An antibody Fv against a RelE/ParE family toxin

A tyrosine sits on a helix with an acidic residue about one turn away on either side. It belongs to our target, a type II toxin-antitoxin system RelE/ParE family toxin from Vibrionaceae. Every structure and outcome here is computed, and none is measured in a laboratory.

The target sequence: MAQPEILYTETCYNTIDDRINYFSQWNDENAVIERMEVLINRFENNVSDNPEIYSRCRELSEFGITDIRQFSADGFRVLYEYNETLNKITVLLLLSDKQDLQKTLVDYCLIYK

The starting Fv: VH: QVQLQESGPGLVKPSETLSLTCTVSGFSIDDYRLHWVRQAPGKGLEWLGVINGNGSTNYNTPFTSRLTISVDTSKNQFSLKLSSVTAADTAVYYCARLLSFALDHWGQGTLVTVSS VL: EIVLTQSPDFQSVTPKEKVTITCRASQSIKSWLHWYQQKPDQSPKLLIKHATSLESGIPSRFSGSGSGTDFTLTINSLEAEDAATYYCQQSRTQRWTFGQGTKLEIK

A model of the two together, with the target as the first chain:
């Protein structure tokens, strides 16, 4: 079976920038950038083989949004959706475990749309 | 030590398929995103596409109908095929590794000439 | 497609001078801009990643600045070995693009 296409939204890039800027206040920027790349590679490797293996995001399911899944690793969450018909993964957000998802969604909702 | 090495025929006839292989050492291709970039003689750099270790690809728009990038993890190799070539496809072809959102290691490049 | 426009296309420079090369993006790429050096008959070499972060092993006379649409590569006190063509590249979108290049020659 062909591997899924993986696309990143503008909002996702903005959330990655936000985490790089946030952690660089206390850490070497090169090390933060490398950590984010490692996380992205781990995400892609894990979801490419079975895009539907990870649970749907509970917080979004409570708002009636049931098609968004969550990958968690290294203190981060990566929110994505999978279109089975197109065999396409769309990566929507990256946030740390400590971030409030509802607040993050409010901050990015108008941009995401 | 991280190394990438391009190989393949240096001469390809018009309308045929250009086929190149990048052999890597010093890292596992499973762990990195890998790119092809080309440079026509005397011209700038042109991004062709990317593949991850599990075979997912993204191609530059002008090449989507002609370009195939694939990976063979058992050989630590990835490859490029460009179909229906013309003289405009004459270039040095580079393979490169992505780390920290930039291409940190490049192969030496291999010139492919499209000529009758 | 994000177009990256470098300035100047060509510059003849004297050793020990400060050299500034600019790259302008057709739309904001935030900090997702990288700089490469390519010497004649060699493959490109990463200098600066994510607009400002100097790659390991690159001399400290190289620096990068900027965000959004306007970016600068600076070489403080140019050395003869810095004669090369310099490219900016963006990775903010799924379709990566390079600038047209800036060639530096020693005069």
């Amino acid at each position: 079976m062909a591997q899924p296409e993986i696309l990143y939204t503008e909002t996702c890039y903005n959330t990655i920038d936000d985490r790089i800027n946030y952690f660089s206040q206390w850490n070497d920027e090169n090390a933060v950038i490398e950590r984010m790349e490692v996380l992205i590679n781990r995400f892609e490797n894990n979801v490419s083989d079975n895009p539907e293996i990870y649970s749907r995001c509970r917080e979004l399911s409570e708002f009636g949004i049931t098609d968004i899944r969550q990958f968690s690793a290294d203190g981060f969450r990566v929110l994505y959706e999978y279109n089975e018909t197109l065999n396409k993964i769309t990566v929507l957000l990256l946030l740390s475990d400590k971030q409030d998802l509802q607040k993050t969604l409010v901050d990015y909702c108008l941009i995401y749309k | 030590q991280v190394q990438l090495q391009e190989s393949g025929p240096g001469l390809v006839k018009p309308s045929e398929t250009l086929s190149l292989t990048c052999t890597v050492s010093g890292f596992s291709i499973d762990d990195y995103r890998l790119h092809w970039v080309r440079q026509a003689p005397g011209k700038g750099l042109e991004w062709l596409g990317v593949i991850n270790g599990n075979g997912s690809t993204n191609y530059n728009t002008p090449f989507t109908s002609r370009l195939t990038i694939s990976v063979d993890t058992s050989k630590n190799q990835f490859s490029l095929k460009l179909s229906s070539v013309t003289a405009a496809d004459t270039a040095v072809y580079y393979c490169a590794r992505l780390l920290s959102f930039a291409l940190d290691h490049w192969g030496q490049g291999t010139l492919v000439t499209v000529s009758s | 497609e994000i177009v990256l426009t470098q300035s100047p296309d060509f510059q003849s420079v004297t050793p020990k001078e400060k050299v500034t090369i600019t790259c302008r993006a057709s739309q904001s790429i935030k900090s997702w801009l990288h700089w490469y050096q390519q010497k004649p008959d060699q493959s490109p070499k990463l200098l600066i990643k994510h607009a400002t972060s100097l790659e390991s092993g690159i001399p400290s006379r190289f620096s990068g600045s900027g965000s959004g649409t306007d970016f600068t590569l600076t070489i403080n006190s140019l050395e003869a070995e810095d004669a090369a063509t310099y490219y900016c590249q963006q990775s903010r979108t799924q379709r990566w693009t390079f600038g047209q290049g800036t060639k530096l020659e020693i005069k």

HC and LC mark the antibody's heavy and light chains, each numbered sequentially rather than by an antibody scheme. Residues without a chain label are the target's. Broadly, the LC faces the helix carrying our tyrosine, Y13, and the HC faces the helix carrying E37 and E44. Each design is made from the best one so far, which we call the parent.

We begin with LC R92M. This CDR-L3 arginine forms salt bridges with E10 and D17, lies against Y13 and hydrogen-bonds to N14. After the replacement, predicted affinity is far lower. The antibody has no reliable placement, probably because methionine can answer neither acid.

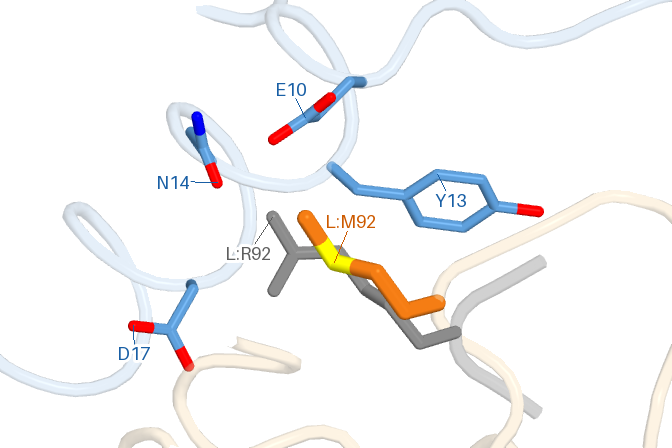
LC R92M near target E10, Y13, N14 and D17, with the old side chain gray, the new one orange and target residues blue. Only one of the repeated predictions is pictured each time, with dashes for its possible hydrogen bonds; the description keeps to bonds found in a majority of the models.

Next is HC N58Y, at a CDR-H2 asparagine with no lasting target contact. We examine predicted binding, and the result is a large gain over the parent. The tyrosine rests on L7, and LC Q94 gains a hydrogen bond to the backbone of Y8, while LC H50 leaves I20. The larger ring seems to reach hydrophobic surface that asparagine cannot. This becomes the parent.

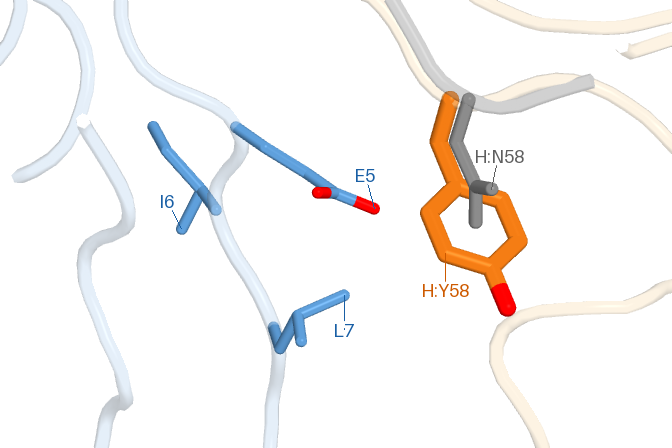
HC N58Y with target E5, I6 and L7.

HC R33F replaces a CDR-H1 arginine that pairs with E37 and E44 and hydrogen-bonds to N41. Note that this is expected to weaken the complex greatly. No dependable binding mode emerges. With these neighbors, the ring apparently cannot make up for the lost polar contacts.

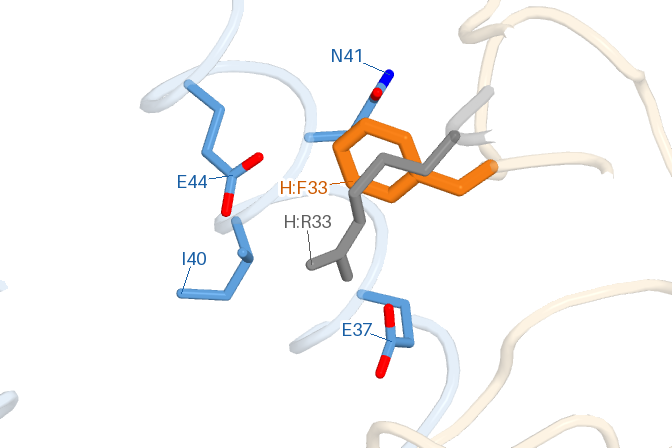
HC R33F with target E37, I40, N41 and E44.

Now consider HC N54D + HC L98W + HC F101N + LC K30R. In the parent, HC N54 touches Q3, N45, S48 and D49, HC L98 leans on E37, HC F101 nestles among I33, M36, E37 and I40, and LC K30 engages N14 and D17. The combination sharply reduces modelled affinity, leaving the pose uncertain. Losing the phenylalanine's packing or placing an acid near D49 could be responsible, but we cannot separate the effects.

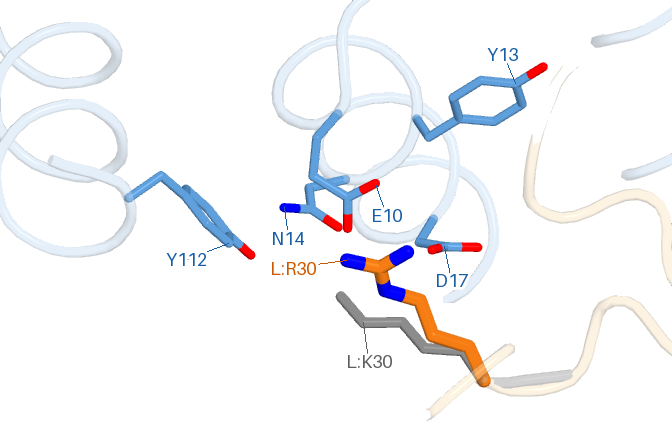
LC K30R, with the variant laid onto the parent's pose, beside target E10, Y13, N14, D17 and Y112.

LC T93F changes a CDR-L3 threonine that only grazes Y13. After this replacement, computed affinity is much lower, and the complex has no settled arrangement. So faint a contact does not explain the loss; perhaps the ring crowds the loop or changes its shape.

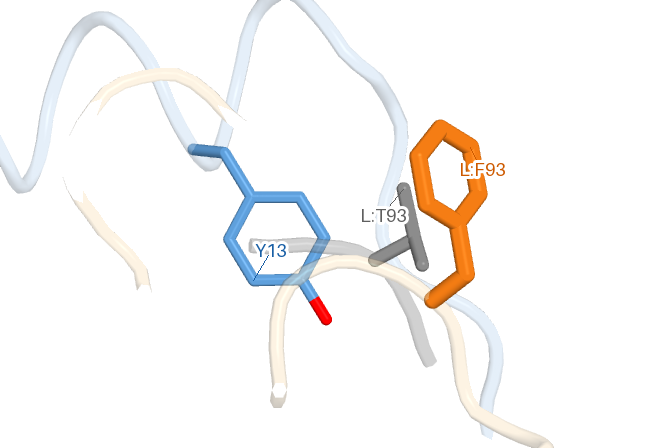
LC T93F with target Y13.

LC S53G removes the side chain of a CDR-L2 serine that hydrogen-bonds to N30. Looking at predicted binding, we find rough parity with the parent. Glycine merely brushes N30, suggesting that this hydrogen bond adds little. We keep the serine.

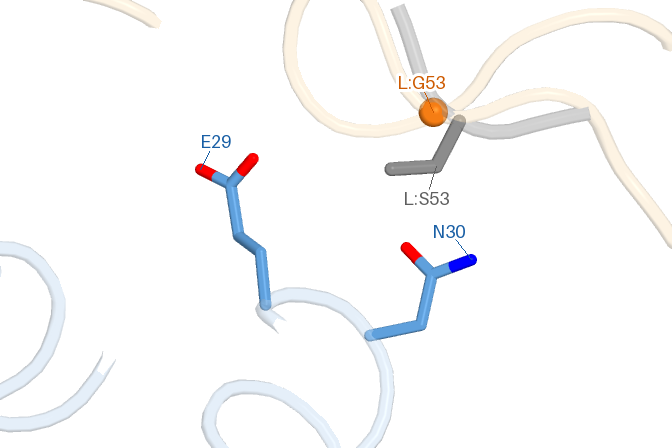
LC S53G with target E29 and N30.

With HC S56L we return to CDR-H2, where the serine lies against I6 and hydrogen-bonds to S48 and the backbone of P4. Note that leucine is expected to weaken the complex severely. Its contacts cannot be assigned with confidence. It lacks a hydroxyl and is probably too bulky for this spot.

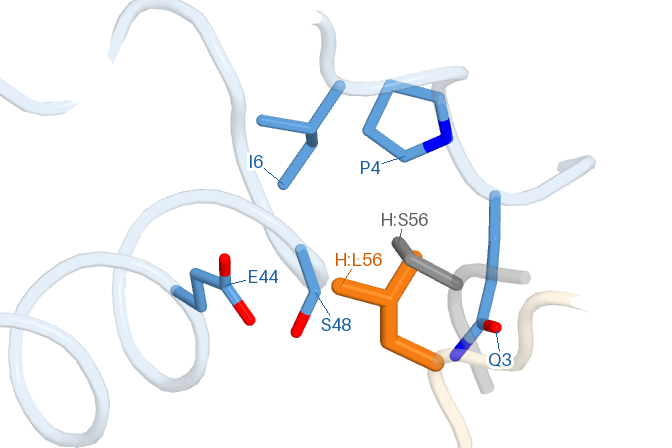
HC S56L with target Q3, P4, I6, E44 and S48.

LC Q94E alters a CDR-L3 glutamine that hydrogen-bonds to the backbones of I6 and Y8 and lies along L7 and Y8. The replacement greatly reduces predicted affinity. Glutamate keeps the L7 contact and the bond to Y8 but loses the bond to I6, and added packing elsewhere does not compensate. A likely reason is that an amide both donates and accepts hydrogen bonds, as a strand edge invites, whereas a carboxylate only accepts.

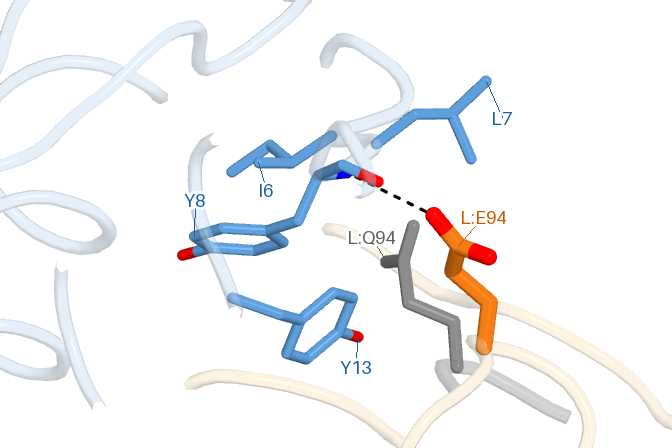
LC Q94E with target I6, L7, Y8 and Y13.

HC N52S shortens a CDR-H2 asparagine that hydrogen-bonds to E44 and S48. After this change, modelled affinity is far lower. Serine hardly reaches E44 and N45, and LC Q94 loses its bond to the Y8 backbone, although new packing appears at N30, I33 and E44. Serine seems too short to do the amide's job.

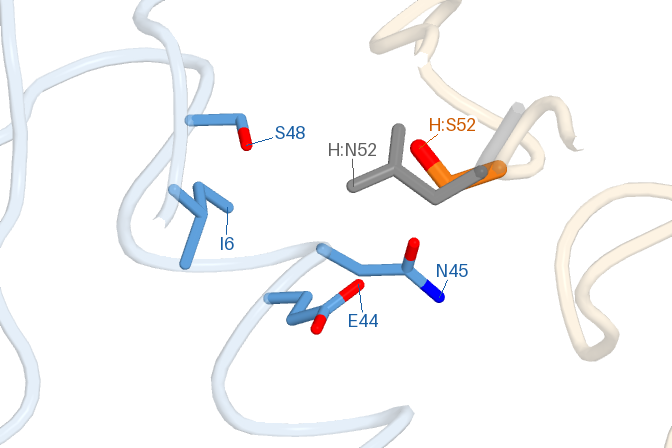
HC N52S with target I6, E44, N45 and S48.

In the same loop, HC G55K puts a long side chain on a glycine that just skims Q3. When we examine computed binding, the result is a large loss relative to the parent. Lysine finds no steady partner, the antibody shifts, and the hydrogen bonds from HC D30 to N45, HC N52 to E44 and HC N54 to Q3 disappear. Glycine may permit a turn that positions its neighbors.

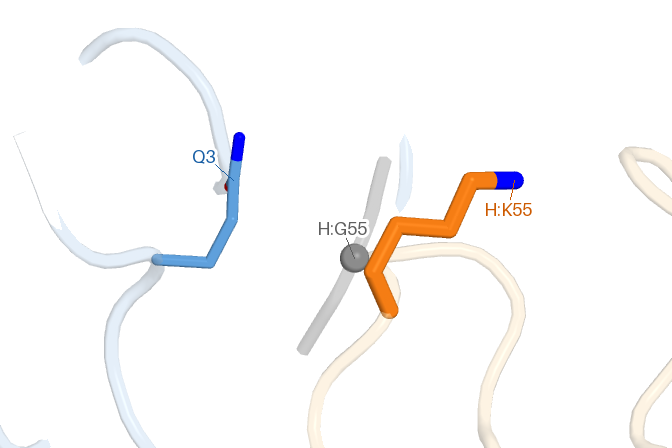
HC G55K with target Q3.

LC R92K exchanges one positive residue for another where arginine contacts E10, Y13, N14 and D17. Note that this is expected to leave the complex much weaker. Lysine keeps only the E10 salt bridge. Despite some new packing elsewhere, HC F101 leaves I40 and LC W32 loses its bond to D17. Together with the methionine result, this suggests that the site needs arginine's broad, flat guanidinium group as well as its charge.

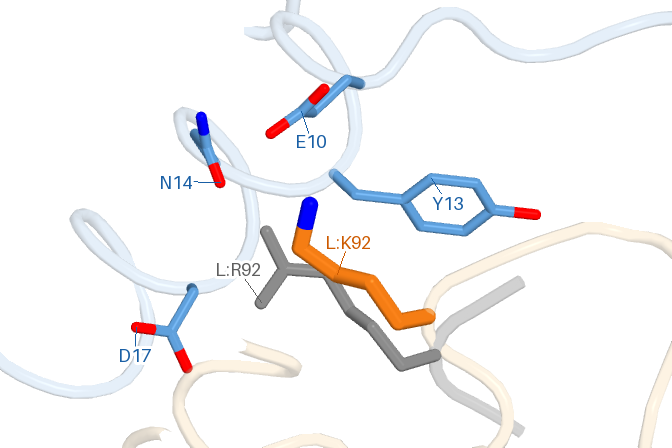
LC R92K with target E10, Y13, N14 and D17.

Take HC D30G + HC N52E + HC L99N + LC K30N. The backbone of HC D30 bonds to N45, HC N52 bonds to E44 and S48, HC L99 lightly touches E34 and E37, and LC K30 bonds to N14 and pairs with D17. These replacements reduce predicted affinity steeply, and no clear pose remains. A new acid beside E44 and a lost salt bridge to D17 are plausible causes, though neither is tested alone.

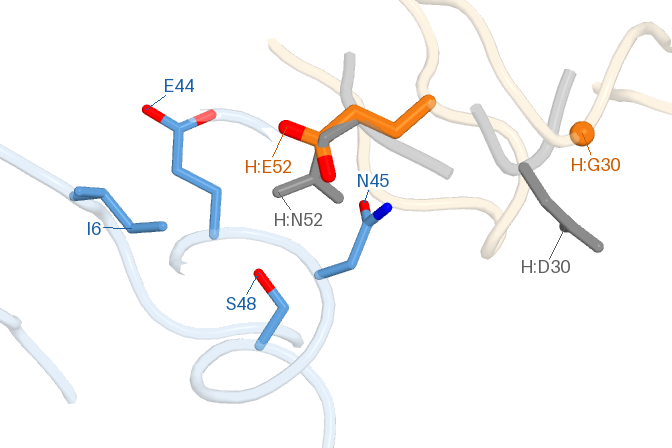
HC N52E + HC D30G with target I6, E44, N45 and S48.

HC N54S changes a CDR-H2 asparagine that sits against N45 and S48 and hydrogen-bonds to D49, to the N45 backbone and, through its own backbone, to Q3. After the replacement, predicted affinity is higher. Serine keeps the bonds to Q3 and N45 and gives up the rest, while the backbone of HC G53 gains a bond to N45. The smaller residue may let the loop settle more closely. This is our new parent.

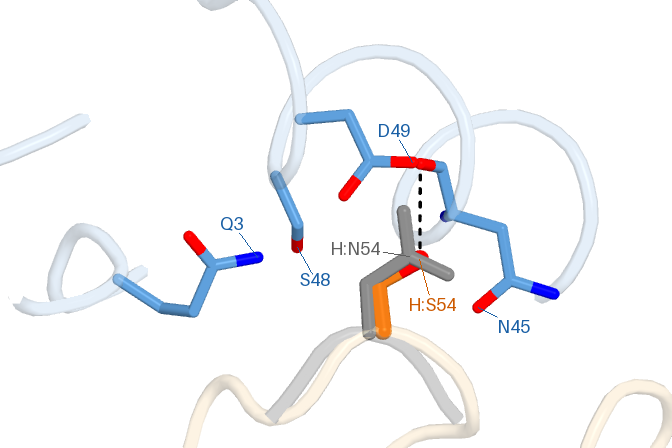
HC N54S with target Q3, N45, S48 and D49.

Then comes HC S54N + HC L98F + HC S100V + LC S53T. Here HC S54 bonds to Q3 and N45, HC L98 rests on E37, HC S100 grazes I33, E34 and E37, and LC S53 bonds to N30. We examine modelled binding and find a large loss, with no trustworthy pose. Restoring asparagine undoes a favorable change, and extra bulk may crowd CDR-H3, but each replacement's share is unknown.

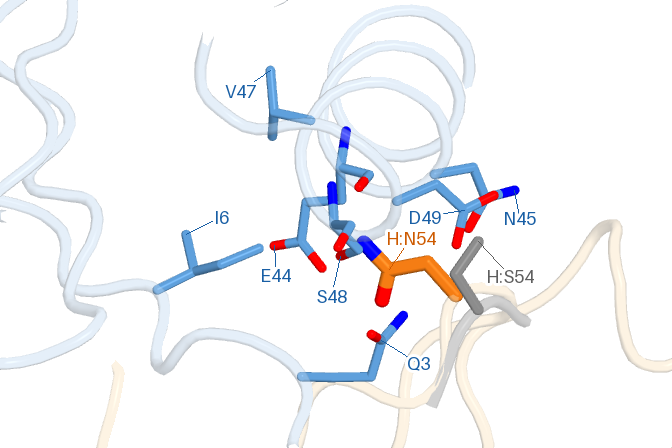
HC S54N, with the variant laid onto the parent's pose, beside target Q3, I6, E44, N45, V47, S48 and D49.

HC R33F is now made in the current parent, where the arginine forms a salt bridge with E44. Note that it is expected to weaken the complex greatly. The ring lies against Q3, E44, N45 and S48 in a shifted pose, and CDR-H2 loses hydrogen bonds to E44 and N45. In this setting, accommodating the ring seems to pull that loop out of register.

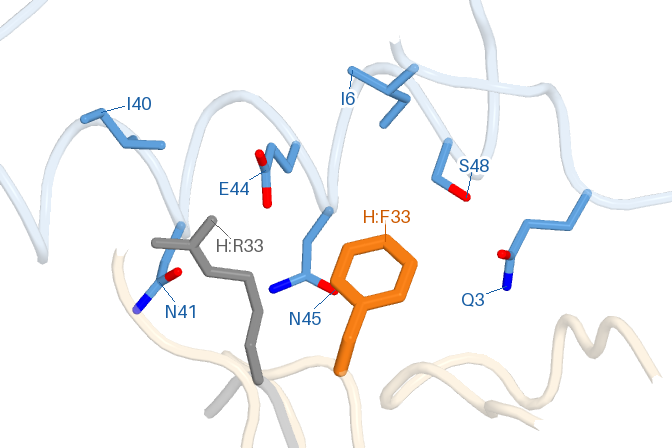
HC R33F with target Q3, I6, I40, N41, E44, N45 and S48.

HC D30T changes a CDR-H1 aspartate whose backbone hydrogen-bonds to N45. The replacement is about neutral for predicted affinity. Threonine makes the same bond, presumably because a main-chain contact asks little of the side chain. The parent stays as it is.

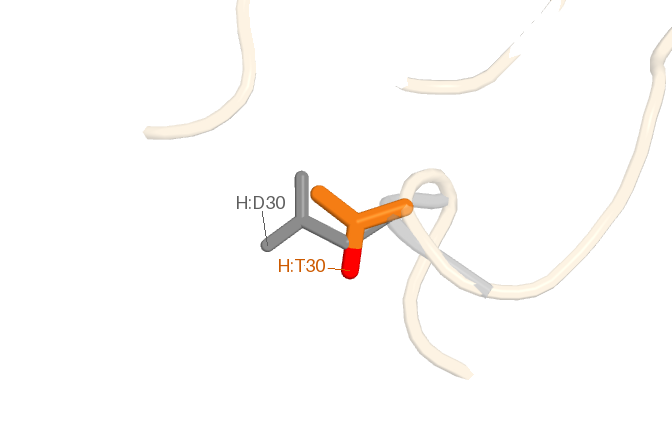
HC D30T, with no target residue close enough to be drawn.

LC W32E replaces a CDR-L1 tryptophan that covers I16 and D17 and hydrogen-bonds to D17. After this change, computed affinity is far lower, and the antibody's position is unresolved. Glutamate probably costs twice, removing a broad packing surface and setting a negative charge against an acid.

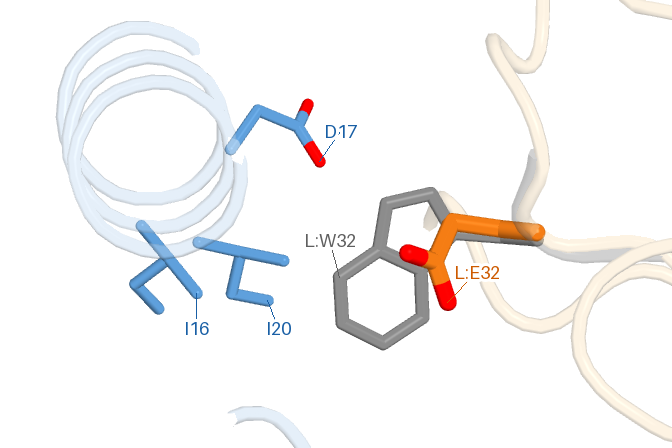
LC W32E, with the variant laid onto the parent's pose, beside target I16, D17 and I20.

Consider HC R33F + HC S56T + HC L98Q + HC L99K. In the parent, HC R33 pairs with E44, HC S56 touches I6 and bonds to S48 and the P4 backbone, HC L98 rests on E37, and HC L99 brushes E34 and E37. We examine predicted binding, and the result is a gain over the parent, so all four replacements are kept.

HC F33 now lies on I40, N41 and E44. HC T56 retains the I6 and S48 contacts, HC Q98 hydrogen-bonds to E37, and HC K99 only skirts E34 and E37. HC S54 adds bonds to N45 and HC S100 bonds to E34, while HC F101 leaves M36. Glutamine and lysine may suit this acidic helix well enough to make the arginine dispensable and let the ring seat differently. Since HC R33F alone fares badly in two parents, its effect evidently depends on context, but no single companion can take the credit.

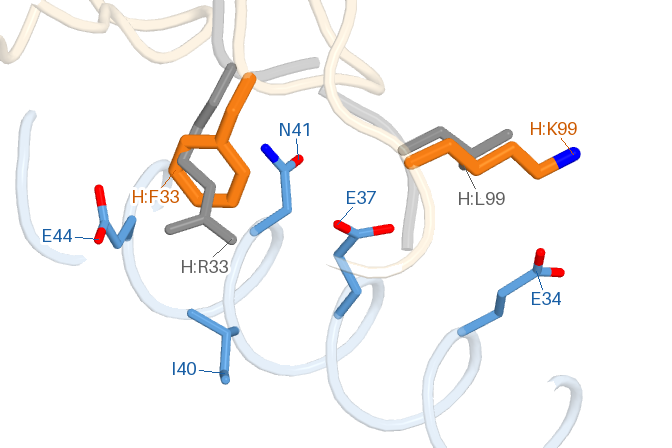
HC R33F + HC L99K with target E34, E37, I40, N41 and E44.

That design is the best of the series, with a confidently modelled interface and predicted binding far stronger than at the start. It carries HC R33F + HC N54S + HC S56T + HC N58Y + HC L98Q + HC L99K, and its LC is unchanged.

The final Fv: VH: QVQLQESGPGLVKPSETLSLTCTVSGFSIDDYFLHWVRQAPGKGLEWLGVINGSGTTYYNTPFTSRLTISVDTSKNQFSLKLSSVTAADTAVYYCARQKSFALDHWGQGTLVTVSS VL: EIVLTQSPDFQSVTPKEKVTITCRASQSIKSWLHWYQQKPDQSPKLLIKHATSLESGIPSRFSGSGSGTDFTLTINSLEAEDAATYYCQQSRTQRWTFGQGTKLEIK

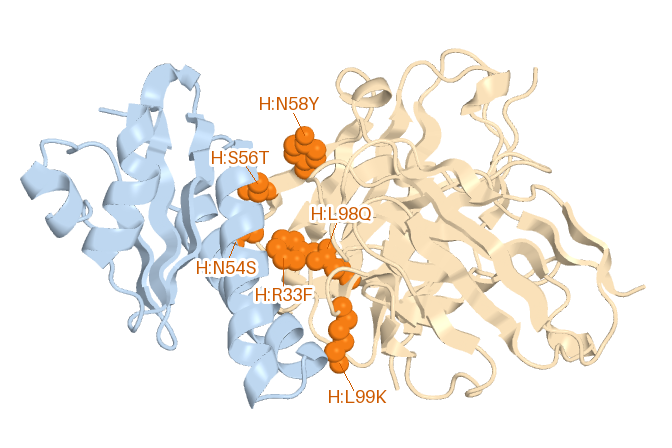
The whole final complex, with the target pale blue, the antibody pale orange and side chains that differ from the start as orange spheres.

So what does this target want from a binder? Around Y13 and its flanking acids, the predictions favor arginine at LC 92 and tryptophan at LC 32. Along the strand from I6 to Y8, they favor a glutamine at LC 94 to bond with the backbone and a tyrosine at HC 58 to cover L7. Near E44, N45 and S48, they favor a compact, polar CDR-H2, with asparagine at HC 52, serine at HC 54, glycine at HC 55 and a small hydroxyl-bearing residue at HC 56.

HC F101 covers the hydrophobic patch at I33 and I40, though it is never changed alone. At HC 33, arginine is preferred when nothing else changes, and phenylalanine is favored only in the company of HC T56, HC Q98 and HC K99. There is some latitude at HC 30 and LC 53.

The predictions argue against acids at LC 32 and LC 94, against bulky residues at HC 55, HC 56 and LC 93, and against assuming that a similar side chain will do: even lysine for arginine at LC 92 is expected to cost much of the binding.